Substitutions in an antibody Fv against a Thermovirga DUF2703 protein

A helix-borne phenylalanine, with a glutamate one turn away, marks this site on the target, a DUF2703 domain-containing protein from Thermovirga. The binder is an antibody Fv. Every structure and binding outcome here is computed, and none comes from measurement.

Target sequence: MNKIIIRHYSATAPRCQPVDQTIDTLQKVVSEMNPKLENIGFNLELELIRDDKCKVEDINKVTLSCQEMDFEETPLEEIIGVPVDMELCPCQEGSGECRALVVEGKAFQSLPPGLILDGILRVAFSALEQLGGGCGHSCDGCHGCGG

Starting binder: VH: QVQLQQSDAELVKPGASVKISCKASGYRLPLLSLHWAKQKPEQGLEWIGYINLGSGNTKYNEKFKGKATLTADKSSSTAYMQLNSLTSEDSAVYFCKRRAFHHWGQGTTLTVSS VL: DIQMTQSPASLSVSVGETVTITCRASENIGFLLAWYQQKQGKSPQLLVYAADFLADGVPSRFSGSGSGTQYSLKINSLQSEDFGSYYCQHESARTITFGGGTRLEIK

This is the structural model for those sequences.
Amino acid sequence: MNKIIIRHYSATAPRCQPVDQTIDTLQKVVSEMNPKLENIGFNLELELIRDDKCKVEDINKVTLSCQEMDFEETPLEEIIGVPVDMELCPCQEGSGECRALVVEGKAFQSLPPGLILDGILRVAFSALEQLGGGCGHSCDGCHGCGG
Amino acid sequence: QVQLQQSDAELVKPGASVKISCKASGYRLPLLSLHWAKQKPEQGLEWIGYINLGSGNTKYNEKFKGKATLTADKSSSTAYMQLNSLTSEDSAVYFCKRRAFHHWGQGTTLTVSS
Amino acid sequence: DIQMTQSPASLSVSVGETVTITCRASENIGFLLAWYQQKQGKSPQLLVYAADFLADGVPSRFSGSGSGTQYSLKINSLQSEDFGSYYCQHESARTITFGGGTRLEIK
Repeated sequence: MNKIIIRHYSATAPRCQPVDQTIDTLQKVVSEMNPKLENIGFNLELELIRDDKCKVEDINKVTLSCQEMDFEETPLEEIIGVPVDMELCPCQEGSGECRALVVEGKAFQSLPPGLILDGILRVAFSALEQLGGGCGHSCDGCHGCGG
Repeated sequence: QVQLQQSDAELVKPGASVKISCKASGYRLPLLSLHWAKQKPEQGLEWIGYINLGSGNTKYNEKFKGKATLTADKSSSTAYMQLNSLTSEDSAVYFCKRRAFHHWGQGTTLTVSS
Repeated sequence: DIQMTQSPASLSVSVGETVTITCRASENIGFLLAWYQQKQGKSPQLLVYAADFLADGVPSRFSGSGSGTQYSLKINSLQSEDFGSYYCQHESARTITFGGGTRLEIK
């Protein structure tokens, strides 16, 4: 069973609406997708990373990784190929800027389920293609692949 | 945002070969498999095969083995499809696409005419 | 390989009607089915993926359903911009298979 780890980063407090909405969406997507992905050899694990020293530009950041496929932790925006802006957001008073992923001219501070699913499916399908054509299948014993 | 850009339309003679390109931007190469599909005028879509830009791994629809050859250039994030021994039956629009994604390439029209 | 049988091949309907398009797979394909809309002269556009997830920006009048070998795309309260061709698509680790398509025309 290949494990796709989804990490969400934020500070421990205070609360910020786009962050809370993104966490809720991640939890829902993981719950709904896990039964489906298990049918093709994957499961999702959501990790909520809380750090009081989290930089403002990293608050609400989502990354994916898959150790079994040697896929190092990569931001969602890099996986799907979209830019990140910092925009005003409804947080506690003070400097209230939040990450926004920009897709076709529209900014998303709260990540919609479609972007999260896009990232998950890109990782899962790429991994399935590698397993189907990987070294272990193309080279008996793999000790001969060195030559 | 343009994510997949295909090469321009081609007009070629029967018996020739042609090479169509699909350039990807903003993607993680190990995750990126580019699939190719054929669509004749007013007809459905046929899957040709894929190539993973990171690994170079390929898979072909049996119907297109010997007709199509898929290659990639990692340094330019570009996939190529070469079509051999062209006949009028190869006249079609050819699309590149990513799996489970919103976008296809814009299509490359191939016309095989004597 | 897996065969995808899409029906109907064409429909002639009026604006405001509800349409259902079906795809049947020759074997269980799980959730690995997508629906595309294609306008004449354009690339296909994703409507639904993973059988029942609506793609971002697609109107809520579209919905996908199904599991196993039977899948449907439903369009409620058809609009003039919904006319065109529709395709189902199965994706596996090794292959992609398209249904034969459904042409949706104004009555």

Numbering runs sequentially along each chain rather than by an antibody scheme. Each step is compared with the parent sequence, meaning the best design so far, and only an improvement replaces it.

1. Problem: Determine whether the heavy-chain Y27F variant retains, exceeds, or falls short of the predicted binding of the parent sequence. Solution: It roughly retains it, and the parent stays. Tyr27, in CDR-H1, has no steady contact, and phenylalanine only grazes target Arg122, so the hydroxyl seems dispensable here. Heavy-chain His35 loses its hydrogen bond to target Glu129 without evident cost.

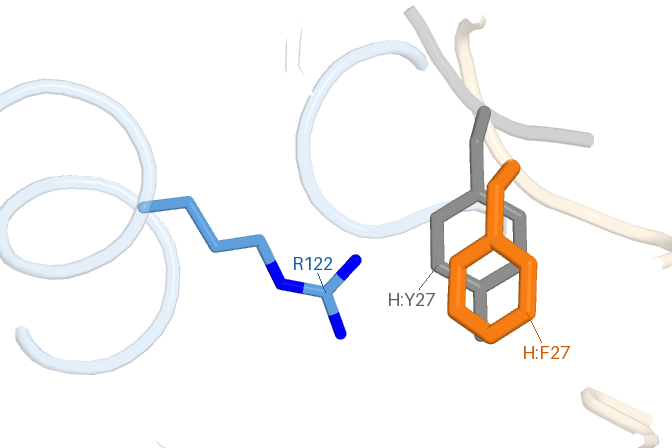
Heavy-chain Y27F beside target Arg122, with the old side chain gray, the new one orange and target residues blue. Here and below, any dashes link polar atoms that lie close in one sampled model; only those that persist from model to model count as bonds in the text.

2. Problem: Is light-chain L32Y expected to increase the affinity of the binder for the target? Solution: No; a large decrease is expected. Leu32, in CDR-L1, rests against target Phe125, whereas the tyrosine variant cannot be placed with confidence. A longer ring with a polar tip may not fit this hydrophobic spot.

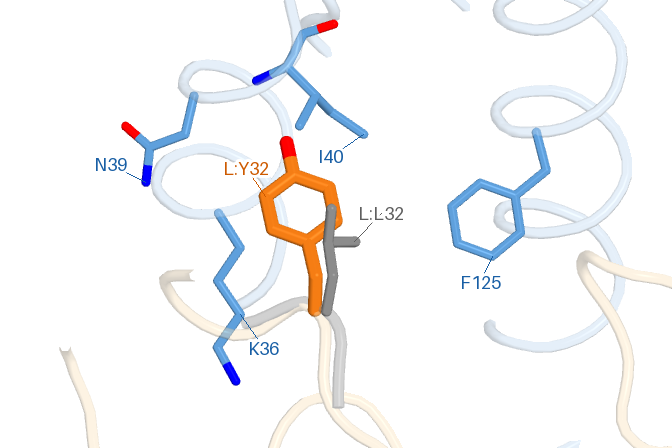
Light-chain L32Y laid onto the parent's pose, with target Lys36, Asn39, Ile40 and Phe125.

3. Problem: Indicate whether heavy-chain S33N/N52F with light-chain F31L raises, lowers, or preserves predicted binding. Solution: It lowers it sharply, leaving no reliable pose. In the parent, heavy-chain Ser33 hydrogen-bonds to target Glu129, heavy-chain Asn52 lies just within reach of it, and light-chain Phe31 covers target Met33, Lys36, Leu37 and Leu121. Either the polar or the hydrophobic patch could be disturbed, so no single substitution takes the blame.

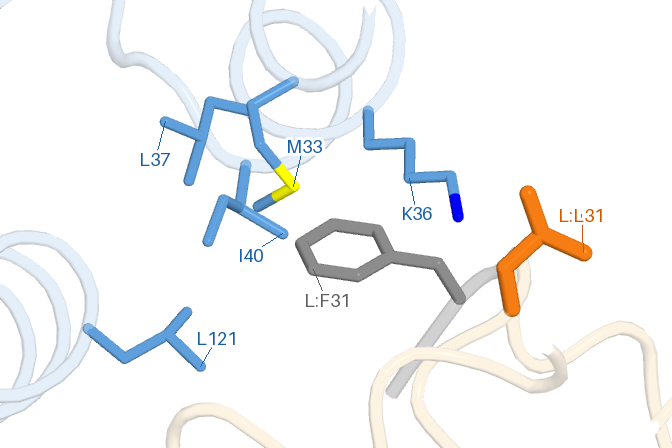
Light-chain F31L laid onto the parent's pose, with target Met33, Lys36, Leu37, Ile40 and Leu121.

4. Problem: How does the heavy-chain F101K variant compare with the parent sequence in predicted binding? Solution: It falls far short. Phe101, in CDR-H3, lies against target Asp118. Lysine could in principle pair with that acid, yet no convincing complex emerges. The ring's bulk probably matters more, and target Arg122 nearby may repel a positive charge.

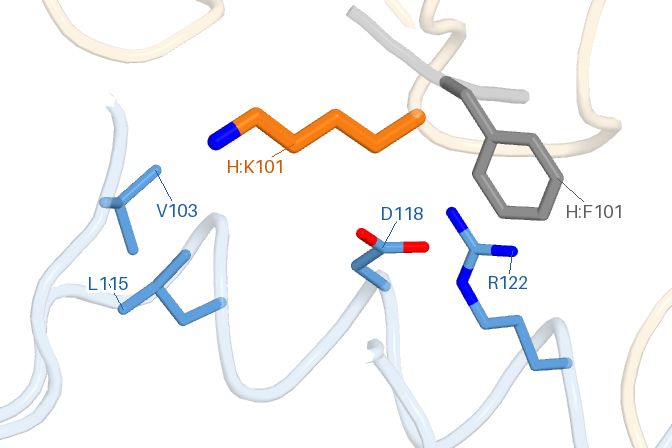
Heavy-chain F101K with target Val103, Leu115, Asp118 and Arg122.

5. Problem: Is light-chain A50W expected to increase affinity? Solution: No; a decrease is expected. Ala50, in CDR-L2, hydrogen-bonds through its backbone to target Lys36, and with tryptophan the pose becomes uncertain. So close an approach may leave room only for a small side chain.

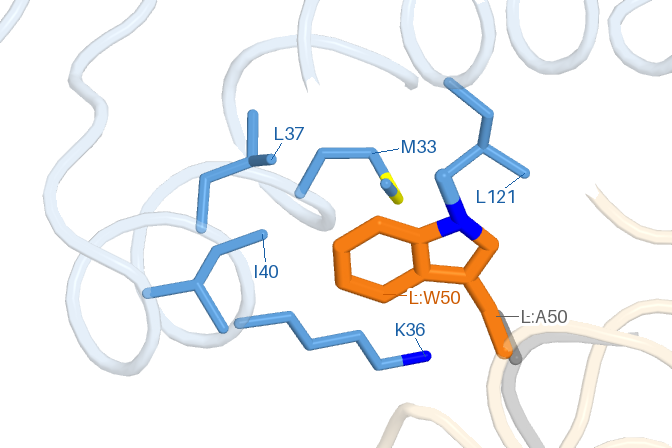
Light-chain A50W with target Met33, Lys36, Leu37, Ile40 and Leu121.

6. Problem: Does heavy-chain G26A/R99K with light-chain D56T raise, lower, or preserve predicted binding? Solution: It lowers it, and the variant has no dependable pose. Heavy-chain Arg99 in the parent leans on target Phe125 and forms a salt bridge with Glu129, while heavy-chain Gly26 and light-chain Asp56 contribute little or no contact. Lysine keeps the charge but changes the hydrogen-bonding geometry, a possible cause that this step does not isolate.

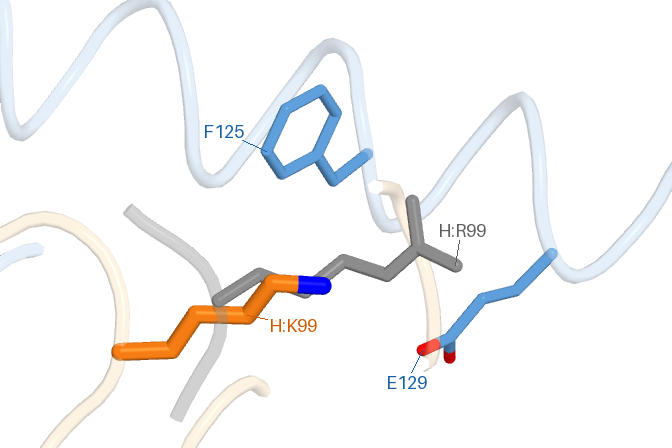
Heavy-chain R99K with target Phe125 and Glu129.

7. Problem: Determine whether the heavy-chain P30H variant retains, exceeds, or falls short of the parent's modelled binding. Solution: It about retains it and is not carried forward. Neither residue at this CDR-H1 position touches the target steadily, which may explain the tolerance. Heavy-chain Leu31 slips off target Ser126, and heavy-chain His35 loses its bond to Glu129, with no apparent penalty.

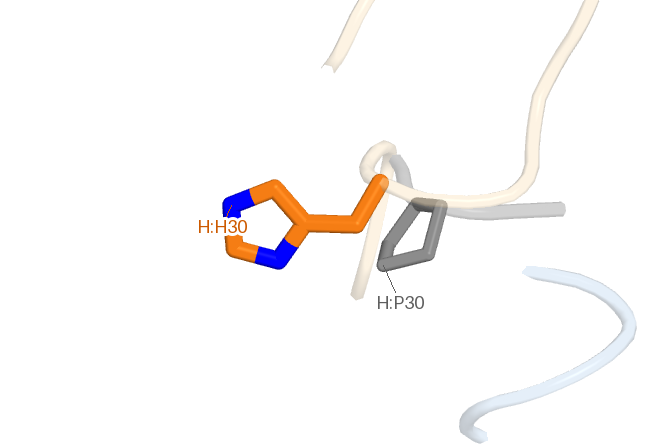
Heavy-chain P30H, with the old binder laid onto the new pose and no target residue close enough to draw.

8. Problem: Is heavy-chain R28F expected to increase affinity? Solution: Yes, an increase is expected, and the variant becomes the parent sequence. Arg28, in CDR-H1, only brushes target Glu78, whereas phenylalanine settles against target Phe71. Aromatic packing plausibly offers more than a loosely placed charge. Heavy-chain Tyr50 and Asn52 also gain hydrogen bonds to target Glu129, while heavy-chain His35 loses its own.

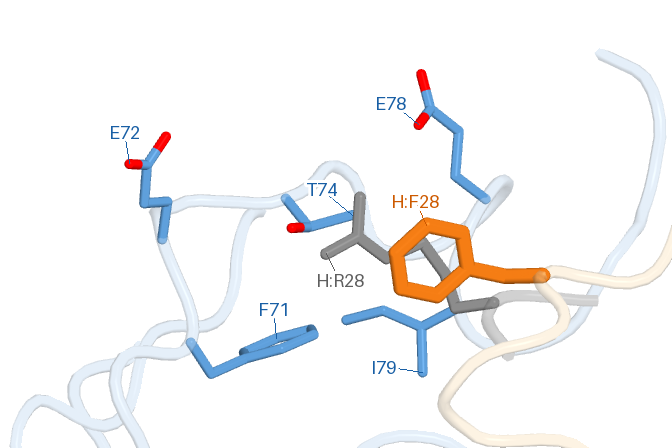
Heavy-chain R28F with target Phe71, Glu72, Thr74, Glu78 and Ile79.

9. Problem: Indicate whether heavy-chain L31A raises, lowers, or preserves predicted binding. Solution: It lowers it greatly. Leu31 nestles among target Phe71, Ile79 and Val123, while alanine offers only a backbone hydrogen bond to Ser126. The pose shifts: other heavy-chain residues find new contacts, but heavy-chain Phe28 leaves target Phe71 and light-chain Phe31 leaves Ile40 and Leu121. The leucine appears to anchor the binder in this hydrophobic cluster.

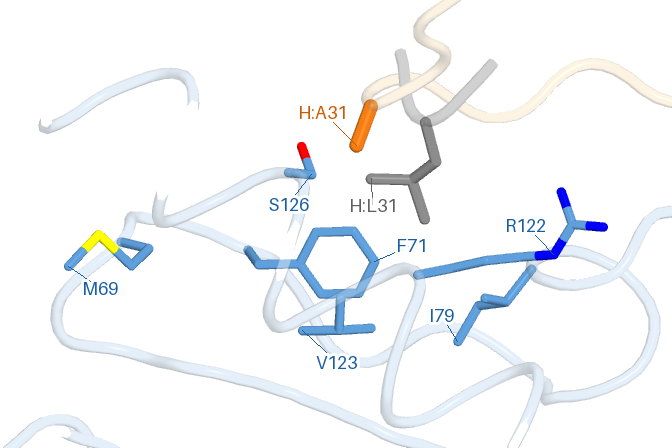
Heavy-chain L31A with target Met69, Phe71, Ile79, Arg122, Val123 and Ser126.

10. Problem: Does the heavy-chain R98H variant retain, exceed, or fall short of the parent's predicted binding? Solution: It falls far short. Arg98, in CDR-H3, lies against target Arg122 despite their like charges and hydrogen-bonds to the backbone of target Ile79. Histidine bonds to Arg122 but no longer to Ile79, and heavy-chain Tyr50 and Arg99 lose hydrogen bonds to target Glu129 and Phe125, respectively. Arginine's reach seems to outweigh the repulsion.

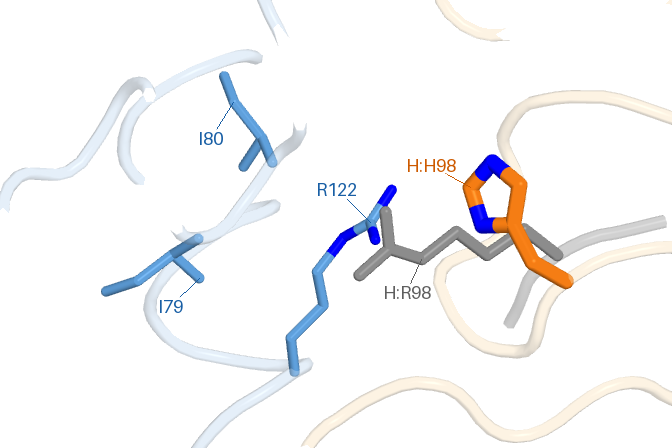
Heavy-chain R98H with target Ile79, Ile80 and Arg122.

11. Problem: Is heavy-chain F101Y with light-chain D52Y/R94H expected to increase affinity? Solution: No; a large decrease is expected, and no trustworthy pose results. The light chain gives up the salt bridges from Asp52 to target Lys36 and from Arg94 to target Asp140. Heavy-chain Phe101, which lies on target Leu121, also acquires a hydroxyl beside a nonpolar surface. Any of these could contribute.

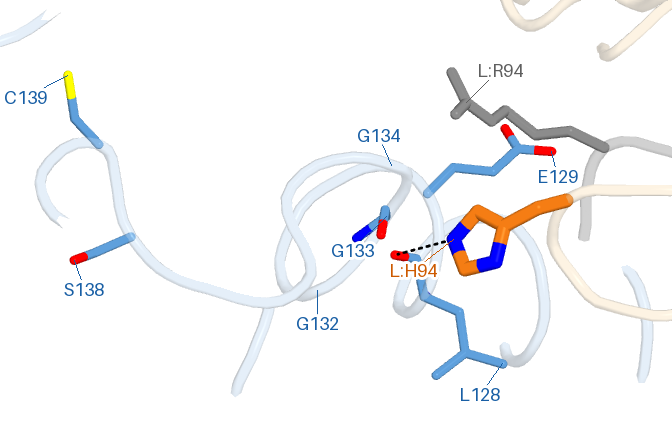
Light-chain R94H with target Leu128, Glu129, Gly132 to Gly134, Ser138 and Cys139.

12. Problem: Indicate whether heavy-chain P30T/R99Q with light-chain A93G raises, lowers, or preserves predicted binding. Solution: It raises it, and all three substitutions enter the parent sequence. Heavy-chain Thr30 hydrogen-bonds to the backbone of target Glu78, where proline only skims Ser126. Heavy-chain Gln99 stays on target Phe125, trades the Glu129 salt bridge for a hydrogen bond, and bonds through its backbone to Arg122. Light-chain Gly93 gives up alanine's packing on target Leu128, and heavy-chain Phe28 moves from Phe71 to Glu78. Credit cannot be divided, but position 99 evidently works uncharged in this setting.

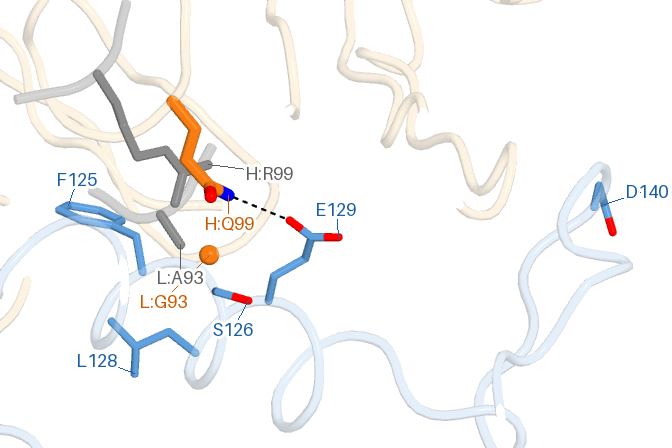
Heavy-chain R99Q and light-chain A93G with target Phe125, Ser126, Leu128, Glu129 and Asp140.

13. Problem: Determine whether the light-chain L32I variant retains, exceeds, or falls short of the parent's predicted binding. Solution: It falls short. Both isomers touch target Ile40 and Phe125, so the local contacts do not explain the drop. Heavy-chain Ser33 and Gln99 lose their hydrogen bonds to target Glu129, although new ones form elsewhere. Together with step 2, this suggests that leucine's particular shape helps seat the binder.

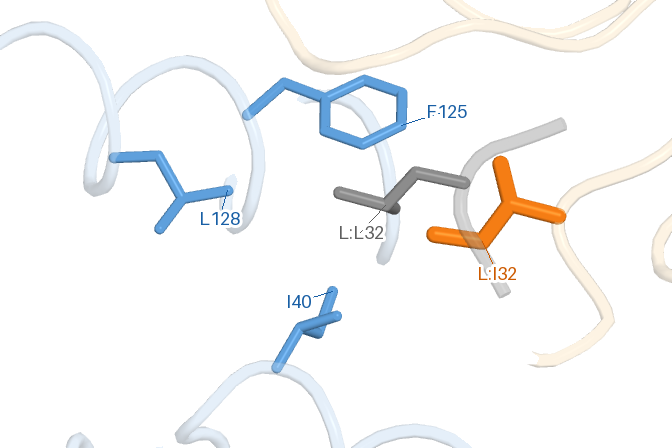
Light-chain L32I with target Ile40, Phe125 and Leu128.

14. Problem: Is light-chain A50F/D52E/E91R expected to increase affinity? Solution: No; a large decrease is expected, with no credible pose. In the parent, Ala50 sits near target Lys36, Asp52 forms a salt bridge with that lysine, and Glu91 lies against target Phe125. Crowding at position 50 would agree with step 5, but the longer acid or the charge reversal could equally be responsible.

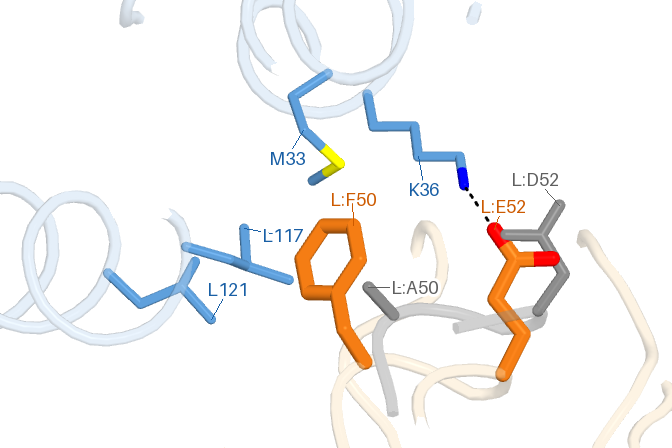
Light-chain A50F/D52E with target Met33, Lys36, Leu117 and Leu121.

15. Problem: Does heavy-chain A100G with light-chain G93A/R94M raise, lower, or preserve modelled binding? Solution: It lowers it. Heavy-chain Ala100 fits against target Arg122 and Phe125, whereas glycine scarcely reaches Phe125. Light-chain Ala93 adds packing on Phe125 and Leu128, and Met94 keeps arginine's contact with target Glu129 but not Gly133. Heavy-chain Ser33 and Gln99 again lose their bonds to Glu129, which may matter, though the substitution responsible is unknown.

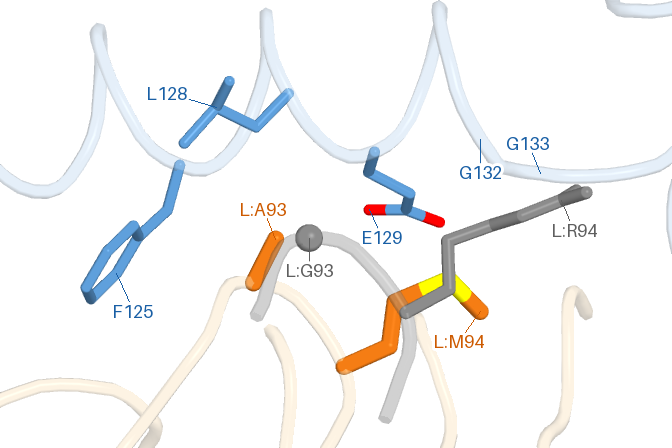
Light-chain G93A/R94M with target Phe125, Leu128, Glu129, Gly132 and Gly133.

16. Problem: How does the heavy-chain H102F variant compare with the parent sequence in predicted binding? Solution: It exceeds it and becomes the new parent. His102, in CDR-H3, only glances off target Asp118 and Arg122, while phenylalanine packs against Asp118. The larger, nonpolar ring probably covers this stretch of helix more fully. Light-chain Arg94 loses touch with target Gly133.

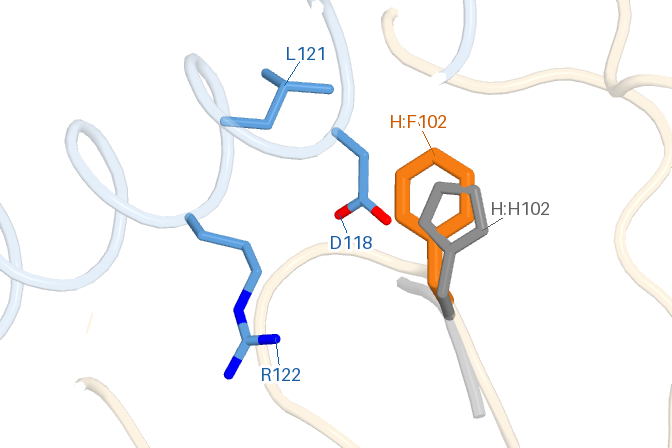
Heavy-chain H102F with target Asp118, Leu121 and Arg122.

17. Problem: Is heavy-chain T30P expected to increase affinity? Solution: No; little change is expected, so threonine stays. Thr30 now makes only marginal contact with target Phe71, and proline has no steady partner. As in step 7, the position seems tolerant, which hints that the gain in step 12 owes more to its other substitutions.

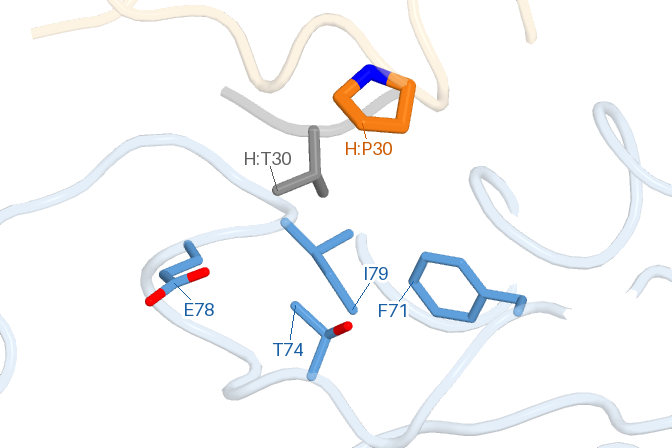
Heavy-chain T30P with target Phe71, Thr74, Glu78 and Ile79.

The best design overall is the one from step 16, carrying heavy-chain R28F/P30T/R99Q/H102F and light-chain A93G. It is predicted to bind far better than the starting binder, and its modelled interface is confident.

Final binder: VH: QVQLQQSDAELVKPGASVKISCKASGYFLTLLSLHWAKQKPEQGLEWIGYINLGSGNTKYNEKFKGKATLTADKSSSTAYMQLNSLTSEDSAVYFCKRQAFFHWGQGTTLTVSS VL: DIQMTQSPASLSVSVGETVTITCRASENIGFLLAWYQQKQGKSPQLLVYAADFLADGVPSRFSGSGSGTQYSLKINSLQSEDFGSYYCQHESGRTITFGGGTRLEIK

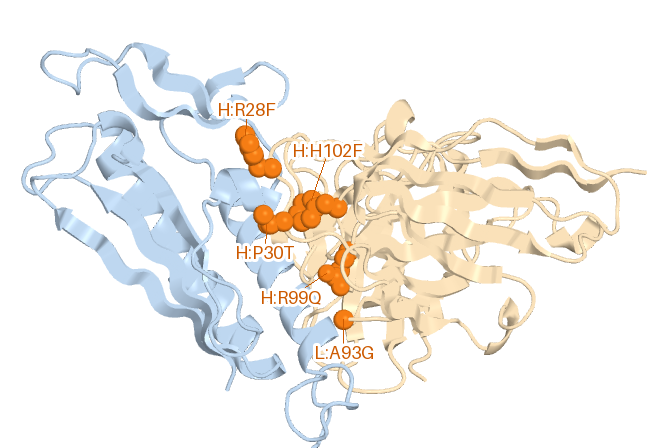
The final complex, with the target pale blue, the binder pale orange and side chains that differ from the start as orange spheres.

What does this target want from a binder? The predictions favor close-fitting hydrophobic side chains around target Leu121 and Phe125, supplied by heavy-chain Ala100 and Phe101 and light-chain Leu32. They also favor leucine at heavy-chain 31, against target Phe71 and Ile79, and phenylalanine at heavy-chain 28 and 102, beside target Glu78 and Asp118.

Among polar contacts, the favored design surrounds target Glu129 with neutral hydrogen-bond donors: heavy-chain Ser33, Tyr50, Asn52 and Gln99. It keeps salt bridges from heavy-chain Arg98 to target Asp118 and from light-chain Asp52 to target Lys36. Heavy-chain 30 tolerates varied side chains, and heavy-chain 27 accepts either aromatic residue tried.

The predictions argue against shortening heavy-chain Leu31 or Arg98, putting lysine at heavy-chain 101, reshaping light-chain Leu32, or placing a bulky ring at light-chain 50.